# Substitutions in a minibinder against the flagellar secretion chaperone FliS

The target is the flagellar secretion chaperone FliS from Pseudomonadota.

Target sequence: MYTQSRVAANAYANVGLETGVVAANPHQLIIMLYEGAELSVRMAIRHMNEGDLVKKSAAITKASTIILEGLRTALDTRQGGKLAMQLDALYDYMGKRLMLAHLKNQTEPLEEVLGLLRELHDAWKQIGVTGQSPAVPLQHPIAA

Starting binder sequence: SALEEVFNREYESLLHNMKKALRSADRLEKMMPKDEEFSKAKKELYKAYKKASKEDITEEELKELKKLLEEFIVKIFKRILKYFN

Predicted complex (target, then binder):
């Protein structure tokens, strides 16, 4: 669906996603951020299961930094419309779930964040492949 | 006019987004090793933000500030990726 591709691009207008020229591949940078966040959350799960609290904490910090300081900061919530506001709230939620998992030493919130990241990552890959919004929308029950 | 309203909304949005990016950059610098290129870019954006906050700007200046912000957001992305790779 062409409309969602344009709406997703508008959510990150601050990085010139609609042209891609100045950023030399801003879509690819977003993909790399998702990959990094997913890896960091997987590492946090592994380290938590292994009882390595230091490496767990470092992995959670990396995931939180990518999500909150990278992806969330780049959103234009004033001009990016409803999608930008929904993503902003979703990233904020993910950050809170990461902190909860860290404080409670629980993997369930980490698995939840990982699932959300995979959904968003897949949607972004779909946009880059077709140039159109994917048939699988970025709808998630907990995004509200 | 409608054109003036659009310009004013874009101007306000630009200032908001510049401030947000600067706050994020400050947090990143507190947690990451010093990076001279990133620090210089942050200072350049801050100087532009302060000027735009105190003076009226032209439509051409708005476009240039938007480009400066876009370039800085890319630098935030690259700094994060460099630190974690």
């Amino acid at each position: 669906m062409y409309t969602q591709s344009r709406v997703a691009a508008n959510a990150y207008a601050n990085v010139g996603l609609e042209t891609g020229v100045v950023a030399a591949n801003p879509h690819q940078l977003i993909i790399m951020l998702y990959e990094g966040a997913e890896l960091s959350v997987r590492m946090a799960i592994r380290h938590m299961n292994e009882g390595d609290l230091v490496k767990k904490s470092a992995a959670i910090t990396k995931a939180s930094t990518i999500i909150l300081e990278g992806l969330r900061t780049a959103l234009d919530t004033r001009q990016g419309g409803k999608l930008a506001m929904q993503l902003d709230a979703l990233y904020d939620y993910m950050g809170k779930r990461l902190m909860l998992a860290h404080l409670k030493n629980q993997t369930e919130p980490l698995e939840e964040v990982l699932g959300l990241l995979r959904e968003l990552h897949d949607a972004w890959k779909q946009i880059g492949v077709t140039g159109q919004s994917p048939a699988v929308p970025l709808q998630h029950p907990i995004a509200a | 006019s409608a054109l003036e309203e659009v310009f004013n909304r874009e101007y306000e949005s630009l200032l908001h987004n510049m401030k947000k990016a600067l706050r994020s950059a400050d947090r990143l610098e507190k947690m990451m090793p010093k990076d001279e290129e990133f620090s210089k870019a942050k200072k350049e954006l801050y100087k532009a933000y302060k000027k735009a906050s105190k003076e009226d700007i032209t439509e051409e200046e708005l476009k240039e500030l938007k480009k400066l912000l876009e370039e800085f957001i890319v630098k935030i992305f690259k700094r994060i990726l460099k630190y974690f790779n």

Every structure and outcome here comes from computer prediction, and none was measured in an experiment.

## Binder helices 1 and 3 against the target

The first design changed the binder's arginine 27 to glutamate and glutamate 70 to leucine. Arg27, in helix 1, had formed a salt bridge with the target's Glu69, while Glu70, in helix 3, had rested against target Asn14. The design ranked far lower than the starting binder, and no reliable binding pose emerged. Turning a salt bridge into two neighboring negative charges is a plausible cause, although the leucine may also have contributed.

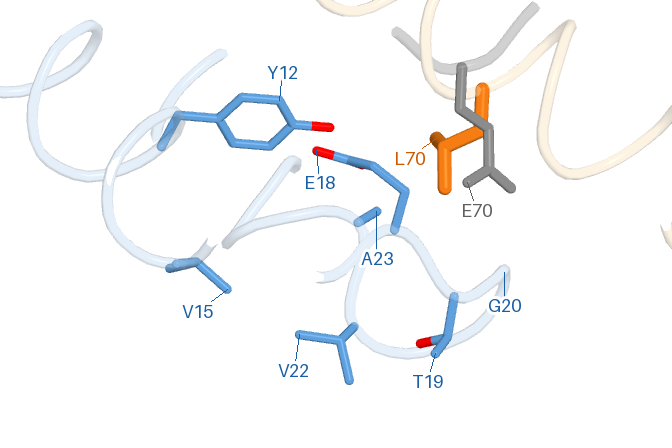
Glutamate 70 to leucine near target Val15, Glu18 and Ala23, with the old side chain in gray, the new one in orange and target residues in blue. In every panel, a dashed line is a polar contact in that particular model; the text follows the consensus of the predictions, so the two can differ.

The second design combined leucine 28 to glutamine with isoleucine 73 to alanine. Leu28 had packed against the target's Glu69, and Ile73 against its Val15 and Ala74. The pair was predicted to be strongly deleterious, leaving the binder's placement uncertain. Both substitutions removed nonpolar surface, one by adding an amide and one by shortening the side chain, so either could have undermined the packing.

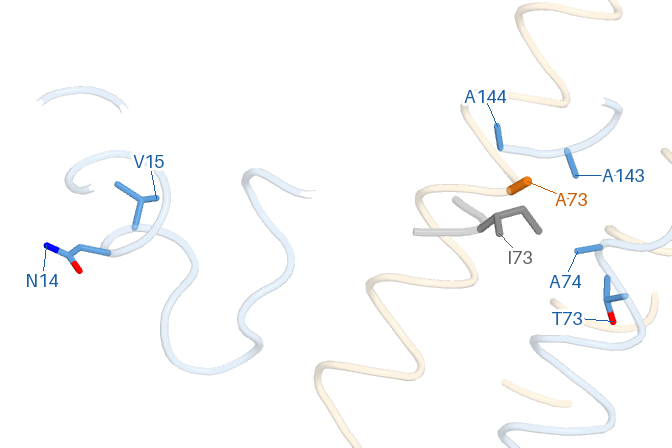
Isoleucine 73 to alanine, with target Asn14, Val15, Thr73 and Ala74.

Next came glutamate 12 to aspartate and isoleucine 80 to valine. Glu12 had only grazed target Arg78, whereas Ile80, in helix 3, had touched target Leu33, Ile66 and Glu69. The modelled interface deteriorated. Asp12 remained peripheral, and Val80 reached only Ile66. Valine is one carbon smaller than isoleucine, and its reduced reach seems the likelier cause, though it was not tested alone.

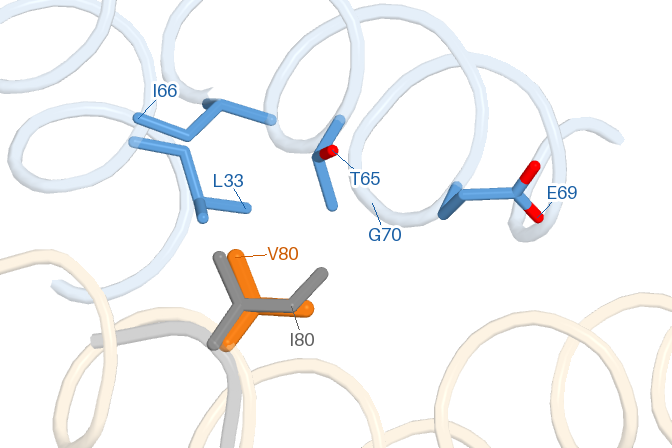
Isoleucine 80 to valine, with target Leu33, Ile66 and Glu69.

Another design changed isoleucine 73 to leucine and leucine 81 to phenylalanine, both in helix 3. Ile73 had lain against target Val15 and Ala74, and Leu81 against target Met32 and Leu33. It came out behind in the prediction. Leu73 kept its partners and added Asn14, but Phe81 lost Leu33, and the binder's Ser13 lost a hydrogen bond to target Asp76. Preserving hydrophobicity was not enough, perhaps because the new shapes shifted how the helix sat.

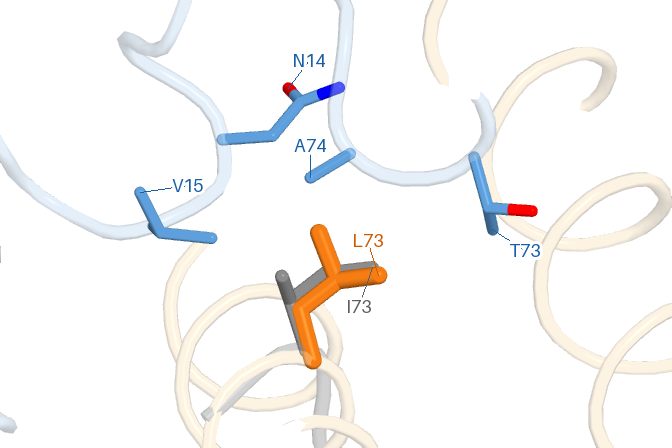
Isoleucine 73 to leucine, with target Asn14, Val15, Thr73 and Ala74.

Serine 24 to isoleucine was tested alone. This helix 1 serine had hydrogen-bonded to the target's Glu69, including its backbone, and to Thr73. The design ranked far lower and could not be placed with confidence. Isoleucine has no hydroxyl and needs more room, so it probably both broke the polar network and crowded the site.

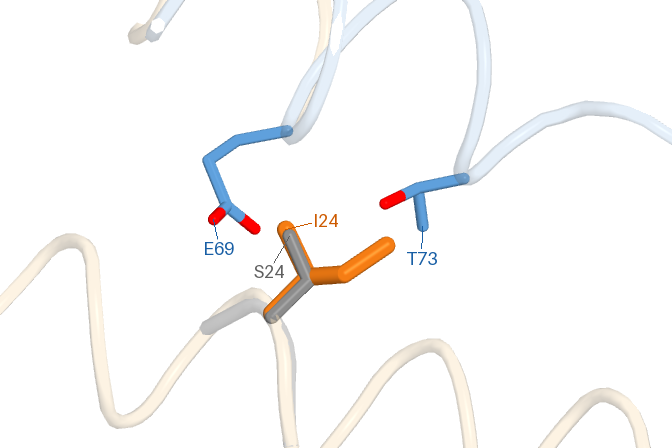
Serine 24 to isoleucine, overlaid on the earlier design's pose beside target Glu69 and Thr73.

Serine 13 to aspartate was then paired with glutamate 70 to phenylalanine. Ser13, in helix 1, had hydrogen-bonded to target Asp76 and touched Arg78 and Gln79, while Glu70 had contacted target Asn14. The modelled interface deteriorated sharply, with no dependable pose. An aspartate facing Asp76 would be expected to repel it, but that effect could not be separated from the phenylalanine's.

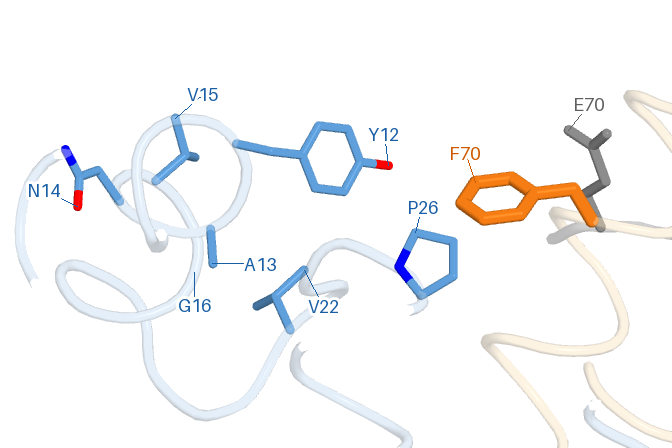
Glutamate 70 to phenylalanine, with target Asn14, Val15 and Pro26.

The following design changed only isoleucine 80 to tryptophan, at the position between target Leu33, Ile66 and Glu69. This was predicted to be highly deleterious, and the pose became unreliable. The indole ring was probably too large for the space. Together with the valine result, this suggested a site closely fitted to isoleucine.

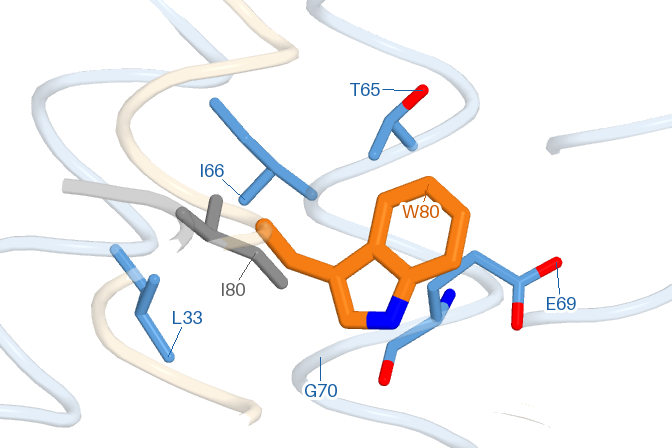
Isoleucine 80 to tryptophan, overlaid on the earlier design's pose beside target Leu33, Ile66 and Glu69.

## Helix 3 and the target's N-terminal region

Glutamate 4 to lysine was combined with phenylalanine 77 to methionine. Glu4 had made no persistent contact, while Phe77, in helix 3, had packed among target Val15, Leu29, Ile30, Leu33, Gly70 and Ala74. The design came out ahead in the prediction and became the current lead, with both substitutions carried forward. Lys4 stayed clear of the target, and Met77 retained only Val15, Leu29 and Leu33. A flexible methionine may have settled into this hydrophobic patch more easily than a rigid ring, but the contacts alone did not explain the gain, and the charge reversal could have played a part.

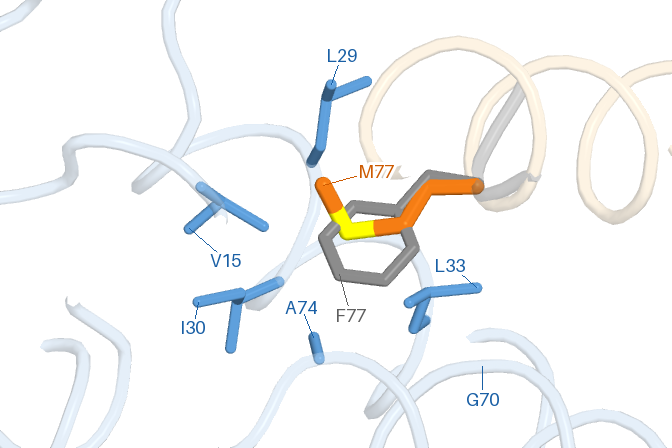
Phenylalanine 77 to methionine, with target Val15, Leu29, Ile30, Leu33, Gly70 and Ala74.

On this background came glutamate 70 to tryptophan. Glu70 had been touching target Asn14 and Val15. The modelled interface improved, and this design took over as the current lead. Trp70 packed on target Pro26, while the binder's Asn17 and Ile73 lost their contacts with Asn14. Aromatic rings often pack well against proline, which may explain the benefit. Leucine and phenylalanine had been tried here only alongside other substitutions and before Met77, so they did not show that tryptophan was uniquely suitable.

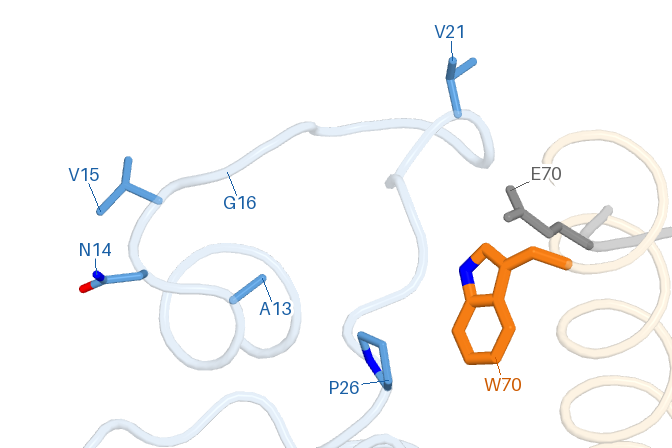
Glutamate 70 to tryptophan, with target Asn14, Val15 and Pro26.

## A binder loop and helix 1

The next design changed glutamate 55 to lysine, in a binder loop that had no lasting contact with the target. It was predicted to be neutral and was not kept. Lys55 also stayed away from FliS, so its reversed charge presumably had little to act on.

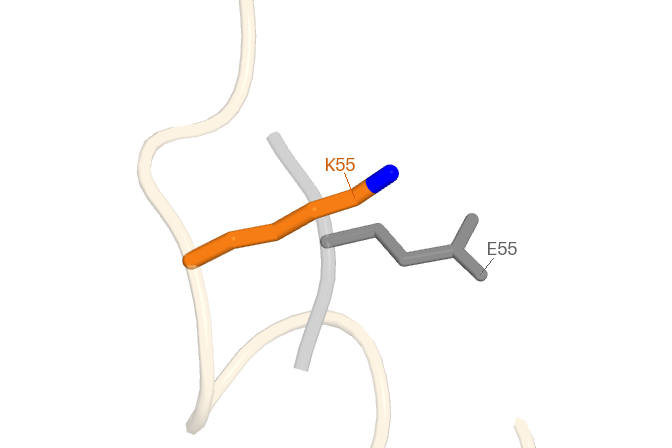
Glutamate 55 to lysine, with no target residue near enough to be drawn.

Glutamate 10 to tyrosine and alanine 21 to glycine followed, both in helix 1. Glu10 had only brushed target Gln79, and Ala21 had been equally marginal at target Thr73. The design ranked lower than the current lead. Both new residues made the same faint contacts, which left the decline unexplained. Glycine tends to destabilize helices, so an effect on the binder's own fold was one possibility.

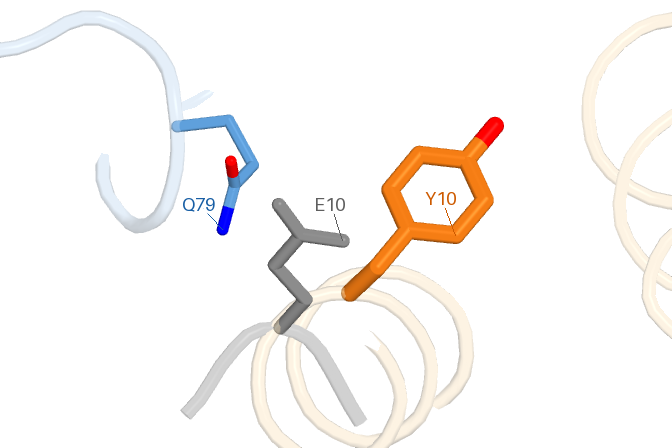
Glutamate 10 to tyrosine, with target Gln79.

Asparagine 17 to aspartate altered a helix 1 residue that had hydrogen-bonded to target Asp76. The substitution was predicted to be deleterious. Asp17 placed a negative charge close to Asp76, and the binder's Ser13 lost both its hydrogen bond to that residue and its contact with Gln79. Since asparagine and aspartate are nearly the same shape, repulsion and the loss of a hydrogen bond donor were the likely causes.

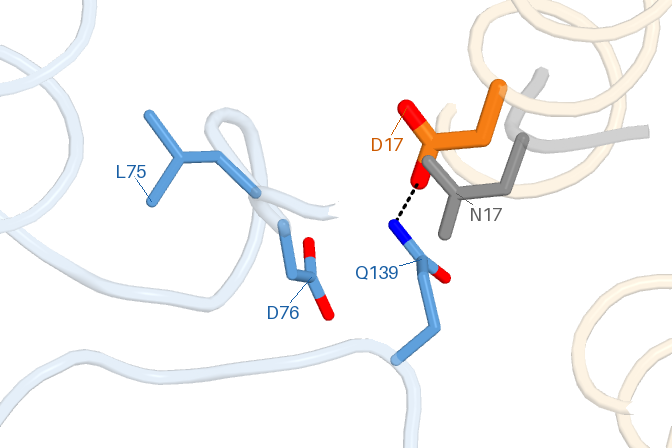
Asparagine 17 to aspartate, with target Leu75, Asp76 and Gln139.

## The edges of the helix 3 contact

Leucine 69 to asparagine was introduced with phenylalanine 84 to tyrosine. Leu69 had not engaged the target consistently, and Phe84 had packed on target Lys62 and Thr65. The design ranked higher, and both substitutions passed into the current lead. Asn69 formed a hydrogen bond with Gln139 in the target's C-terminal tail. Tyr84 kept the ring's packing and made a backbone hydrogen bond with Lys62, while the binder's Asn17 gave up its bond to Asp76. Polar groups may suit these edges, though neither substitution could be credited alone.

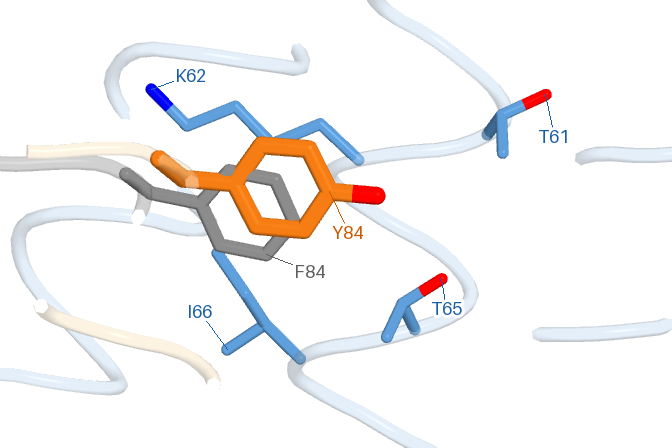
Phenylalanine 84 to tyrosine, with target Thr61, Lys62, Thr65 and Ile66.

## Helix 1 along the target's Thr65 to Gln79 stretch

Arginine 9 to tyrosine replaced a residue that had scarcely reached target Gln79. The design ranked about level with the current lead and was set aside. Tyr9 packed on target Arg78 and Gln79 and hydrogen-bonded to the Arg78 backbone, but the binder's Ser13 lost its bond to Asp76. The gain and the loss may have cancelled.

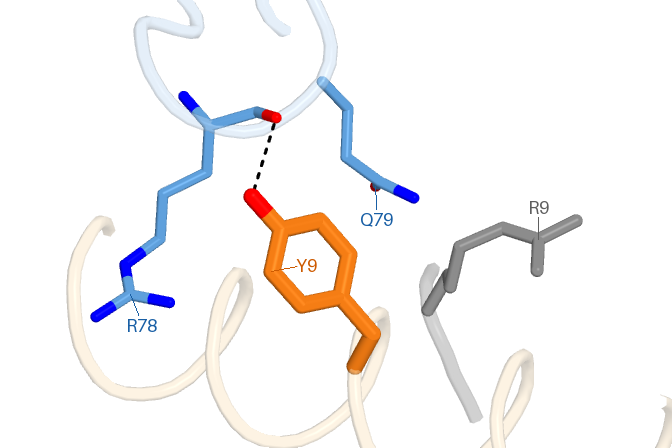
Arginine 9 to tyrosine, with target Arg78 and Gln79.

Another design changed asparagine 17 to serine and methionine 31 to serine. In the current lead, Asn17 had packed on target Gln139 and Met31 on target Thr65. It came out far behind in the prediction. Neither serine held a contact, and the binder's Asn69 lost its hydrogen bond to Gln139. The shorter side chains probably could not span the gap, though their separate costs were unknown.

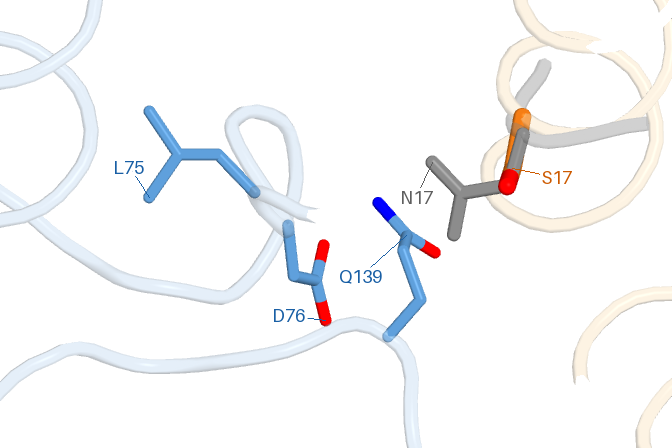
Asparagine 17 to serine, with target Leu75, Asp76 and Gln139.

Histidine 16 to lysine was tested with lysine 20 to asparagine. His16 had rested on target Arg78, while Lys20 had packed on target Thr73 and hydrogen-bonded to the Leu75 backbone. The modelled interface deteriorated. Lys16 brought a positive charge near Arg78, and Asn20 made no stable contact. The binder's Ser13 also lost Asp76 and Gln79, although Asn17 gained a hydrogen bond to Gln139. Repulsion at one position and lost reach at the other could both have contributed.

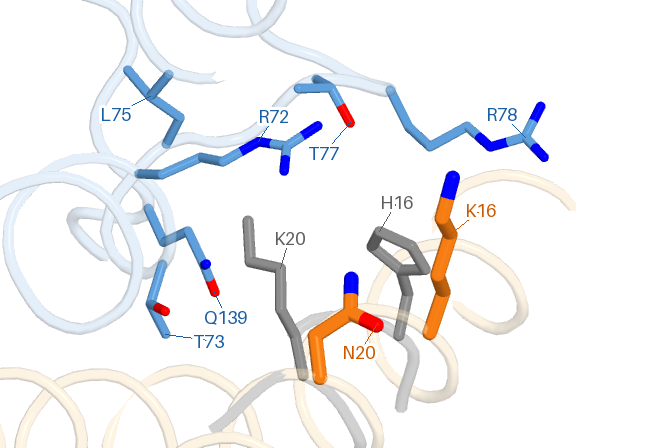
Histidine 16 to lysine and lysine 20 to asparagine, with target Thr73, Leu75 and Arg78.

## The whole interface

The best design carried Lys4, Asn69, Trp70, Met77 and Tyr84. It ranked far higher than the starting binder, with a confidently predicted interface in which Trp70 touched the target's Gln139, His140 and Pro141 as well as Pro26.

Final binder sequence: SALKEVFNREYESLLHNMKKALRSADRLEKMMPKDEEFSKAKKELYKAYKKASKEDITEEELKELKKLNWEFIVKIMKRILKYYN

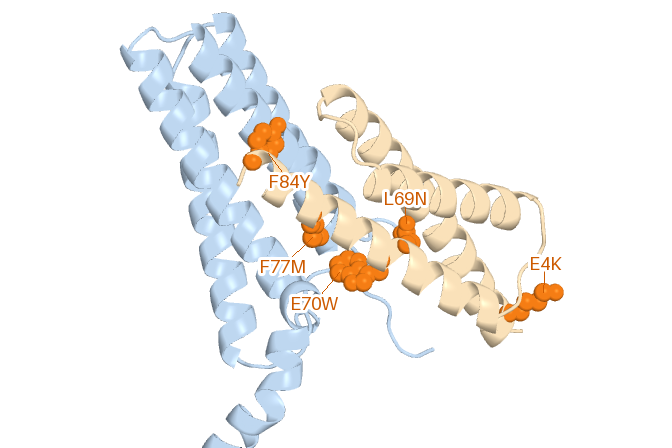
The final complex, with the target in pale blue, the binder in pale orange and side chains that differ from the start as orange spheres.

## What FliS wants from a binder

On binder helix 3, the predictions favored aliphatic side chains of fitting size: Met77, Ile80 and Leu81 against the target's Leu29, Met32, Leu33 and Ile66, and Ile73 against its Ala74. Around these, they favored Trp70 at target Pro26, and the combination of Asn69 and Tyr84 at target Gln139 and Lys62.

On helix 1, they favored a small hydroxyl at position 24 for target Glu69 and Thr73, and uncharged Asn17 near target Asp76 and Gln139. The higher-ranking designs also kept Ser13 for Asp76, His16 for Arg78, Lys20 for the Leu75 backbone, Arg27 for Glu69, and nonpolar Leu28 and Met31, although these were changed only in pairs.

The predictions argued against like charges facing the target's Glu69, Asp76 or Arg78, against bulkier side chains at binder positions 24 and 80, and against shortening residues that already reached the target. Extra contacts were not enough in themselves: the modelled interface improved with Met77, which touched fewer target residues than its predecessor, and stayed level with Tyr9, which touched more.